Engineer: The target is a bacterial peptidyl-prolyl cis-trans isomerase: MQEIGATKSINVPKRKPMPKAPADVAGPPADAQVTASGLASKVLKKGDGGKRPQLTDVVTVHYTGWQTNGKGFDSSVARGKPATFPLNRVIAGWSEGVQLMTIGEERRFWIPENLAYKGRQGAPQGMLVFDVELLEIK

The starting minibinder is: EEFDEEEFLRRFEEADEDEVFELIQEALRYLREERGFEVDDLGIFEFVEDEDGNFYEVIYYYIEDEDGEEYALAAILDVDGEKYRLVGIVRPSQ

Predicted starting complex, target first:
């Protein structure tokens, strides 16, 4: 049982400085789009206007996450390589939010706690702010 | 007081998801309070794709010893997605 779970080695990158938090990290600005779930977002860079990811897709992104006090907690940019993941296995705010994007788009999300980690120990608490750049839909 | 690694590993193997995170916090607290590590309590959750195209989740917490050497306490969600497994303390690399 342990051997099955340990068949893949892990590679933890050296810690790098986190990108600086955006000026609006404390909460969504008045011009943010807000969906029925309460997810707020704002387009930072337009994408190609093409296909949007489906919930069943695997996507590749660059991202950085901050707490609303400006503290960064995770970043693929800091790690120096994009992240690839199945869209239906991430926090709900990501599952919904990335489906709004097209390739090349960069978008800022303000994700309420009920769409984020929901108080899970060892995870960031409260509303989370992410900048996400969609690089690929696999 | 010395940390009983064998008992901790048994508890980890039997733990459900909520219990696993409590055990991780217990280990981080021990490292901070008894071993003098500087500990970042916020974990990083990263997906890794295996050779069959399946994804598993890695969770790691950066720690730094008294000499300034960087390490991480790491765990993974197993291939079946049913249990977390403790990997242990690892050395970050580029």
């Amino acid at each position: 049982m342990q051997e099955i779970g340990a068949t893949k080695s892990i590679n933890v990158p050296k810690r790098k400085p986190m990108p600086k938090a955006p000026a609006d990290v404390a909460g969504p600005p008045a011009d943010a789009q807000v969906t029925a779930s309460g997810l707020a977002s704002k387009v930072l860079k337009k994408g190609d206007g093409g296909k949007r990811p489906q919930l069943t897709d695997v996507v590749t992104v660059h991202y950085t996450g901050w707490q609303t006090n400006g503290k960064g907690f995770d970043s693929s940019v800091a790690r120096g390589k994009p992240a690839t993941f199945p869209l239906n296995r991430v926090i709900a705010g990501w599952s919904e939010g990335v489906q709004l994007m097209t390739i090349g788009e960069e978008r800022r999300f303000w994700i309420p706690e009920n769409l984020a980690y929901k108080g899970r120990q060892g995870a960031p608490q409260g509303m989370l702010v992410f900048d996400v750049e969609l690089l690929e839909i696999k | 007081e010395e940390f009983d690694e064998e008992e901790f590993l048994r508890r980890f193997e039997e733990a459900d998801e909520d219990e696993v995170f409590e055990l991780i916090q217990e280990a981080l607290r021990y490292l901070r309070e008894e071993r003098g590590f500087e500990v970042d309590d916020l974990g990083i959750f990263e997906f890794v794709e295996d050779e069959d195209g399946n994804f598993y989740e890695v969770i790691y917490y950066y720690i730094e010893d008294e000499d300034g050497e960087e390490y991480a306490l790491a765990a993974i969600l197993d291939v079946d997605g049913e249990k977390y497994r403790l990997v242990g303390i690892v050395r970050p690399s580029q």

Analyst: All structures and binding outcomes here are computed, not measured.

Engineer: The first mutant is Q25E+R85K. Binder Gln25 grazes target Gln121 and Gly122, and binder Arg85 brushes target Gly5.

Analyst: It ranks about level with the start, which remains the reference. Glu25 still grazes target Gln121, and Lys85 has no lasting contact. Such marginal contacts probably contribute little.

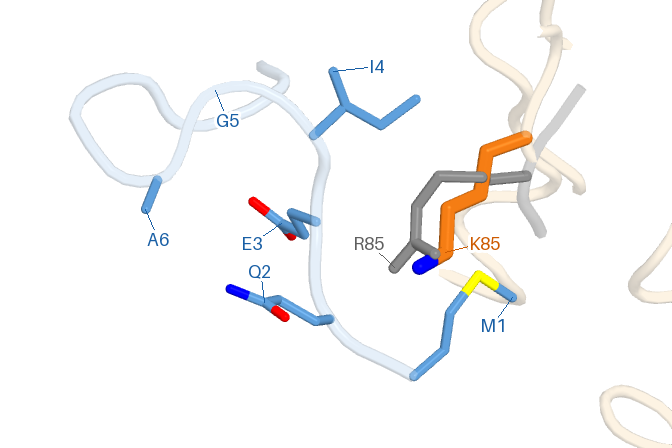
R85K near target Met1 to Ala6, with the old side chain gray, the new one orange and target residues blue. Each close-up shows one of several predicted models, with close polar atoms joined by dashes; the text goes by what most predictions agree on, which may be fewer bonds.

Engineer: What about F21Q+D78L? Phe21, in the binder's second helix, lies against target Arg120, while Asp78 has no steady partner.

Analyst: Predicted binding is essentially unchanged, so the reference stays. Gln21 rests on target Gln121, and Leu78 makes no contact. Target Arg120 trades a salt bridge with binder Glu17 for one with Glu57, which may even things out.

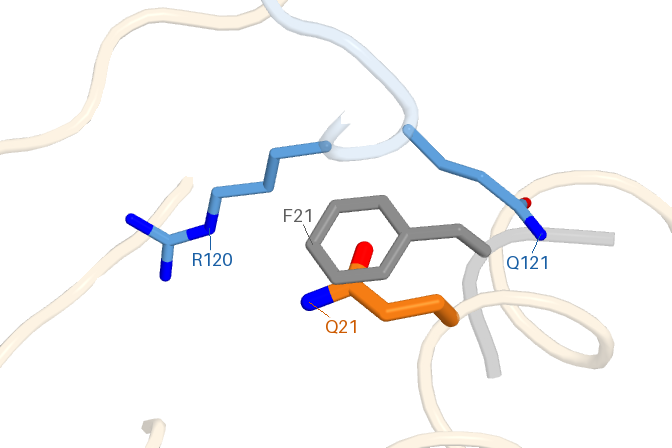
F21Q with target Arg120 and Gln121.

Engineer: And E13D+P92G? Binder Glu13 makes no steady contact, and Pro92, in the tail, sits against target Val12 and Lys14.

Analyst: That ranks far worse, with no reliable binding arrangement. Glycine removes proline's packing surface and stiffness, plausibly loosening the tail, though Asp13 could contribute.

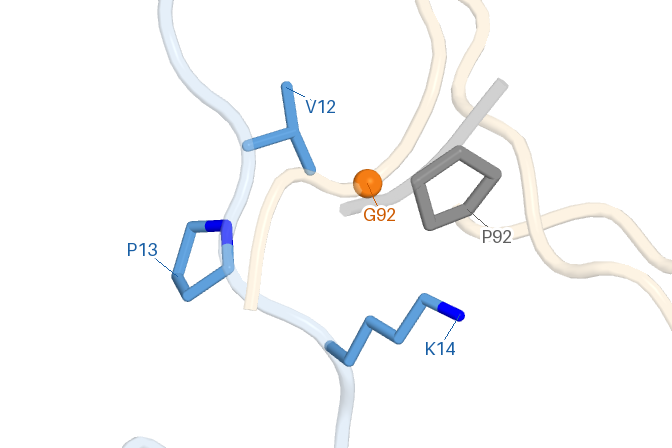
P92G with target Val12, Pro13 and Lys14.

Engineer: Next is F21D+E22K. Binder Phe21 leans on target Arg120, and Glu22 skims target Gln121.

Analyst: Predicted binding is stronger, and this becomes the reference. Asp21 keeps the packing and adds a salt bridge to target Arg120, which also engages binder Phe45 and Glu57. Lys22 only skims target Gln121. Charge pairing is the likely benefit, but neither mutation is isolated.

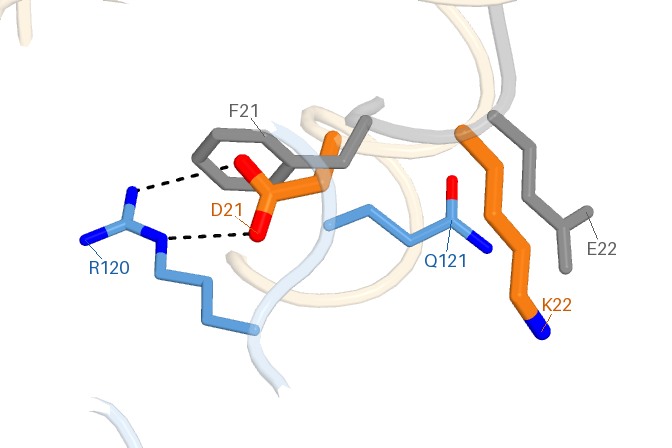
F21D+E22K with target Arg120 and Gln121.

Engineer: How does D21N+P92R fare? Binder Asp21 holds that salt bridge, and Pro92 contacts target Val12 and Lys14.

Analyst: It ranks far worse, and the binder shifts position. Neutral Asn21 merely brushes target Gln121, while Arg92 retains only target Lys14, a like charge. Either loss could matter.

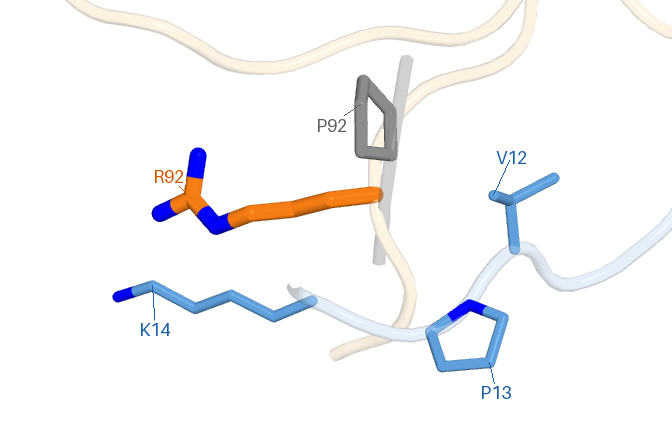
P92R with target Val12, Pro13 and Lys14.

Engineer: Consider E57K+Y84F, both in binder strands. Glu57 forms a salt bridge with target Arg120, and Tyr84 hydrogen-bonds to it.

Analyst: Predicted binding is much weaker. Neither replacement holds a target contact. Reversing a charge and removing a hydroxyl probably leaves the arginine poorly accommodated.

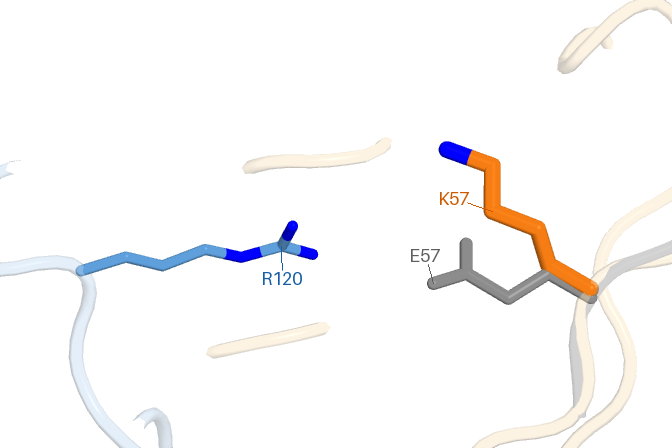
E57K with target Arg120.

Engineer: What of F55I+Y62V, in the binder's second strand? Phe55 covers target Val58, Thr84, Phe85 and Pro86. Tyr62 lines target Val12 through Arg15 and hydrogen-bonds to Pro13's backbone.

Analyst: The mutant ranks far worse and finds no dependable placement. Smaller, branched side chains probably cannot cover what these rings do, and valine cannot replace tyrosine's hydroxyl.

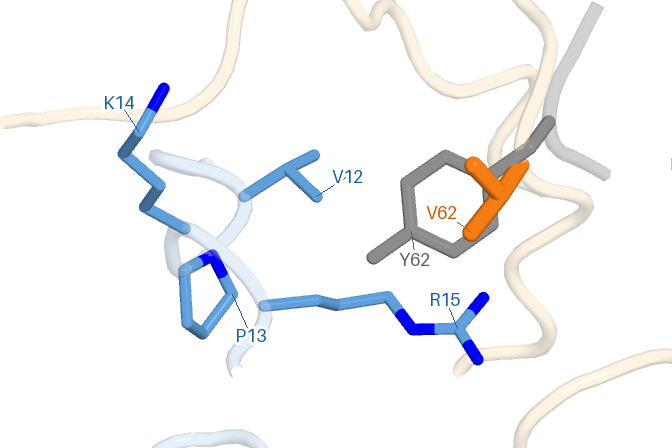
Y62V with target Val12 through Arg15.

Engineer: Then L42N+R85Y? Leu42, in a binder loop, touches target Ala123 and Pro124, and Arg85 grazes target Ile4.

Analyst: The ranking hardly moves, and the reference stands. Asn42 meets target Phe73 and Pro124, while Tyr85 has no steady partner. Leucine seems dispensable here, at least in this pairing.

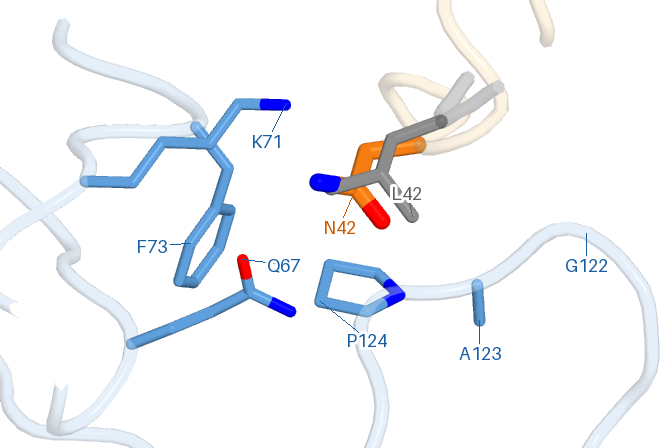
L42N with target Phe73, Ala123 and Pro124.

Engineer: Take L42T+F45Q. Binder Leu42 contacts target Ala123 and Pro124, and Phe45, in the first strand, rests against target Arg120, Gly122 and Ala123.

Analyst: Predicted binding is weaker. Thr42 meets target Phe73 and Pro124, as asparagine does, but Gln45 only brushes its surroundings, including target Tyr117. Binder Glu57 also loses its bridge to target Arg120. The missing ring is the likelier cause.

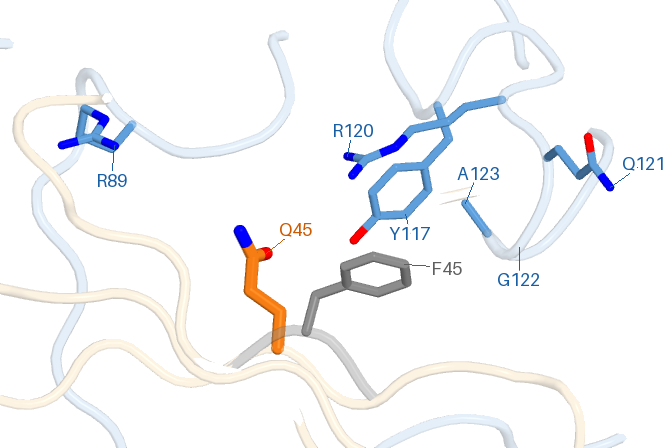
F45Q with target Tyr117, Arg120, Gly122 and Ala123.

Engineer: How about I44K+Y62V? Binder Ile44 sits against target Asp74, and Tyr62 runs along target Val12 through Arg15.

Analyst: This ranks far worse, and no convincing complex emerges. Both mutants containing Y62V behave this way, which casts suspicion on it, although each carries another mutation.

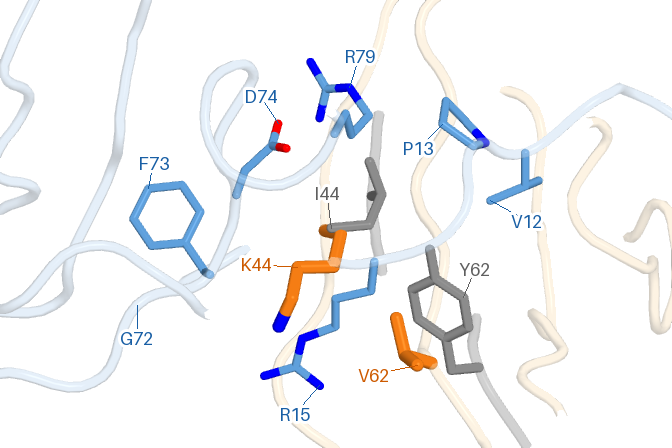
I44K+Y62V with target Val12, Pro13, Arg15 and Asp74.

Engineer: And L42W+A74I? Binder Leu42 touches target Ala123 and Pro124, while Ala74, in the third strand, just reaches target Ile10.

Analyst: It ranks worse. Trp42 adds target Gln67, Phe73 and Gly122, and Ile74 presses on target Ile10 and Val12. However, binder Asp21 loses target Arg120. The added bulk may displace more useful interactions.

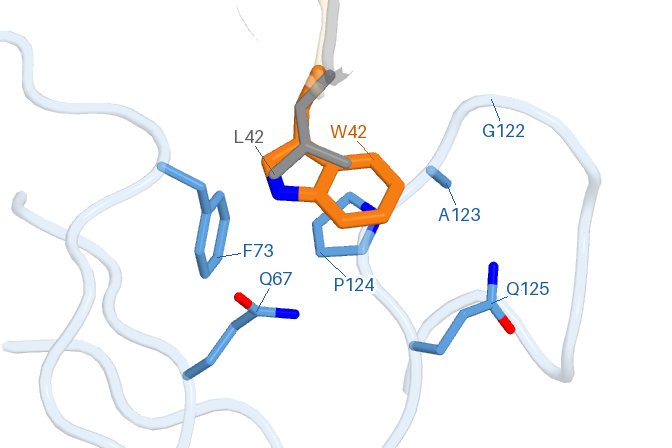
L42W with target Gln67, Phe73 and Gly122 through Pro124.

Engineer: Now K22A+G88E. Binder Lys22 skims target Gln121, and Gly88, in the fourth strand, has no steady contact.

Analyst: Predicted binding is stronger, making this the reference. Ala22 stays peripheral. Glu88 settles against target Ile10, as do binder Ala74 and Leu86, while Val87 lets go. Replacing glycine may steady the strand and supply packing surface, though Ala22 could also help by favoring its helix.

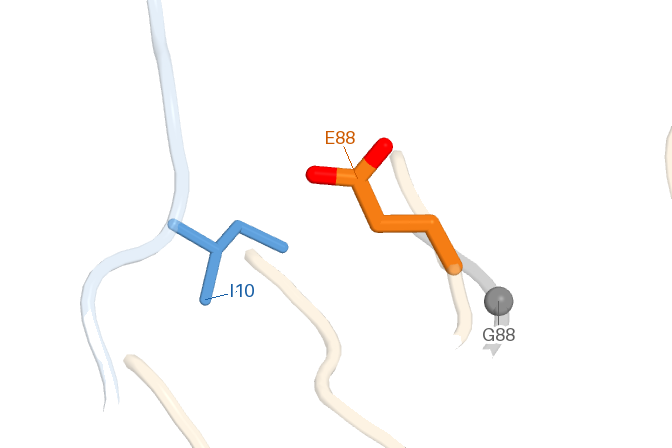
G88E with target Ile10.

Engineer: What happens with L42Q+E49D? Binder Leu42 now touches target Pro124, and Glu49 forms a salt bridge with target Lys138.

Analyst: The mutant ranks worse. Gln42 meets target Phe73 and Pro124, but Asp49 loses its partner. Aspartate keeps the charge yet is one carbon shorter, probably too short here.

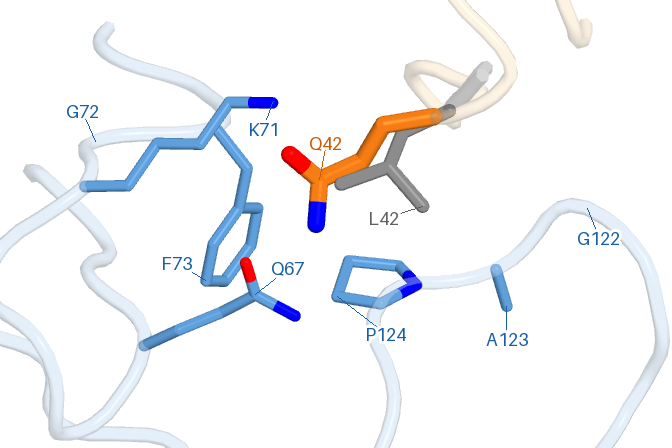
L42Q with target Phe73 and Pro124.

Engineer: Suppose we take D21F+E88G. Binder Asp21 pairs with target Arg120, and Glu88 lies against target Ile10.

Analyst: Predicted binding is much weaker. Phe21 touches target Arg120 without a salt bridge, though binder Glu17 supplies one, and Gly88 only grazes target Met1. Both revert to starting residues, supporting the value of the acidic pair without separating their contributions.

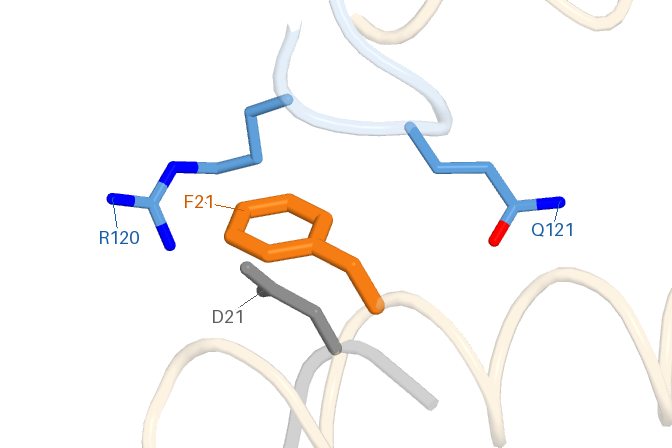
D21F with target Arg120 and Gln121.

Engineer: What about E46A+Y60Q? Binder Glu46 bridges to target Arg79, and Tyr60 covers target Val12 and Pro13.

Analyst: It ranks far worse, with no trustworthy placement. A charge pair and a ring against a nonpolar patch disappear together, and either might be responsible.

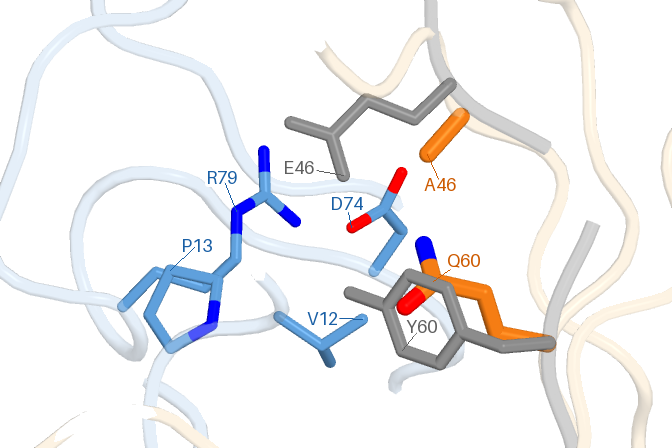
E46A+Y60Q with target Val12, Pro13 and Arg79.

Engineer: And Y56H+L86K? Binder Tyr56 leans on target Lys8, and Leu86, in the fourth strand, on target Ile10.

Analyst: This ranks better and becomes the reference. His56 has no steady contact, but Lys86 hydrogen-bonds to target Thr7 and the backbone of Lys8. Its long, amine-tipped side chain may suit this polar stretch, although His56 could share the credit.

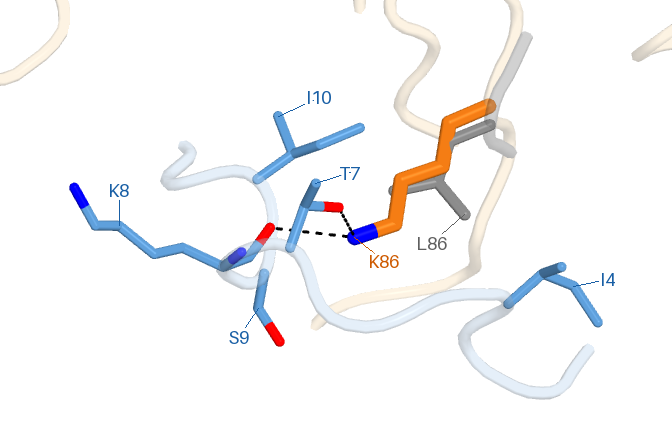
Y56H+L86K is represented by L86K with target Thr7, Lys8 and Ile10.

Engineer: How does D21E+F47Y do? Binder Asp21 pairs with target Arg120, and Phe47, in the first strand, contacts target Phe85, Pro86 and Arg89.

Analyst: Predicted binding is much weaker. Glu21 keeps the salt bridge, and Tyr47 keeps the packing while adding a hydrogen bond to target Arg89's backbone. These contacts do not explain the drop.

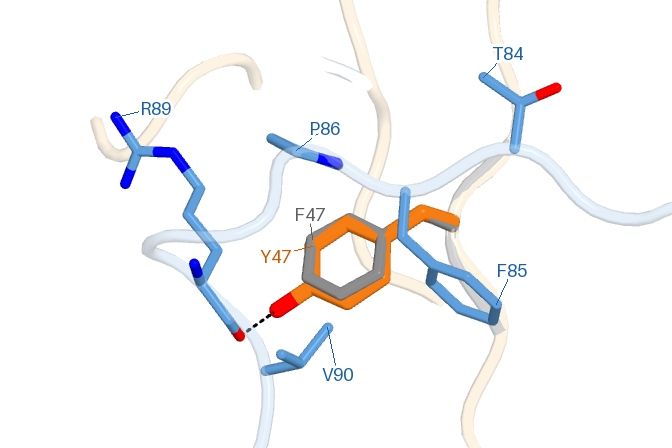
F47Y with target Phe85, Pro86 and Arg89.

Engineer: Which design is best overall?

Analyst: The one carrying F21D+E22A+Y56H+L86K+G88E. It ranks far better than the start, with a confidently predicted interface: EEFDEEEFLRRFEEADEDEVDALIQEALRYLREERGFEVDDLGIFEFVEDEDGNFHEVIYYYIEDEDGEEYALAAILDVDGEKYRKVEIVRPSQ

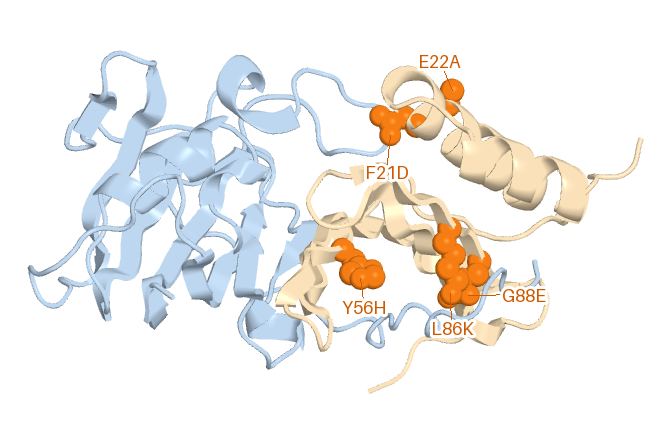
The final complex, with the target pale blue, the binder pale orange and side chains differing from the start as orange spheres.

Engineer: So what does this target want from a binder?

Analyst: The predictions favor aromatic rings along the binder's strands: Phe45 against target Tyr117, Arg120 and Ala123, Phe47 and Phe55 around target Phe85 and Pro86, and Tyr60 and Tyr62 over target Val12 and Pro13. Binder Pro92 also covers target Val12, while Glu88 and Lys86 engage the target stretch from Thr7 to Ile10.

They also favor acids facing the target's basic residues: binder Asp21 and Glu57 at target Arg120, and the full reach of binder Glu49 at target Lys138. Binder positions 22 and 85 look permissive.

Since mutations come in pairs, individual effects remain inferences. Still, the predictions argue against shrinking those rings, replacing Pro92, removing or reversing those charges, or adding bulk at binder positions 42 and 74 together. Even the conservative D21E+F47Y is disfavored, so extra contacts alone do not ensure stronger predicted binding.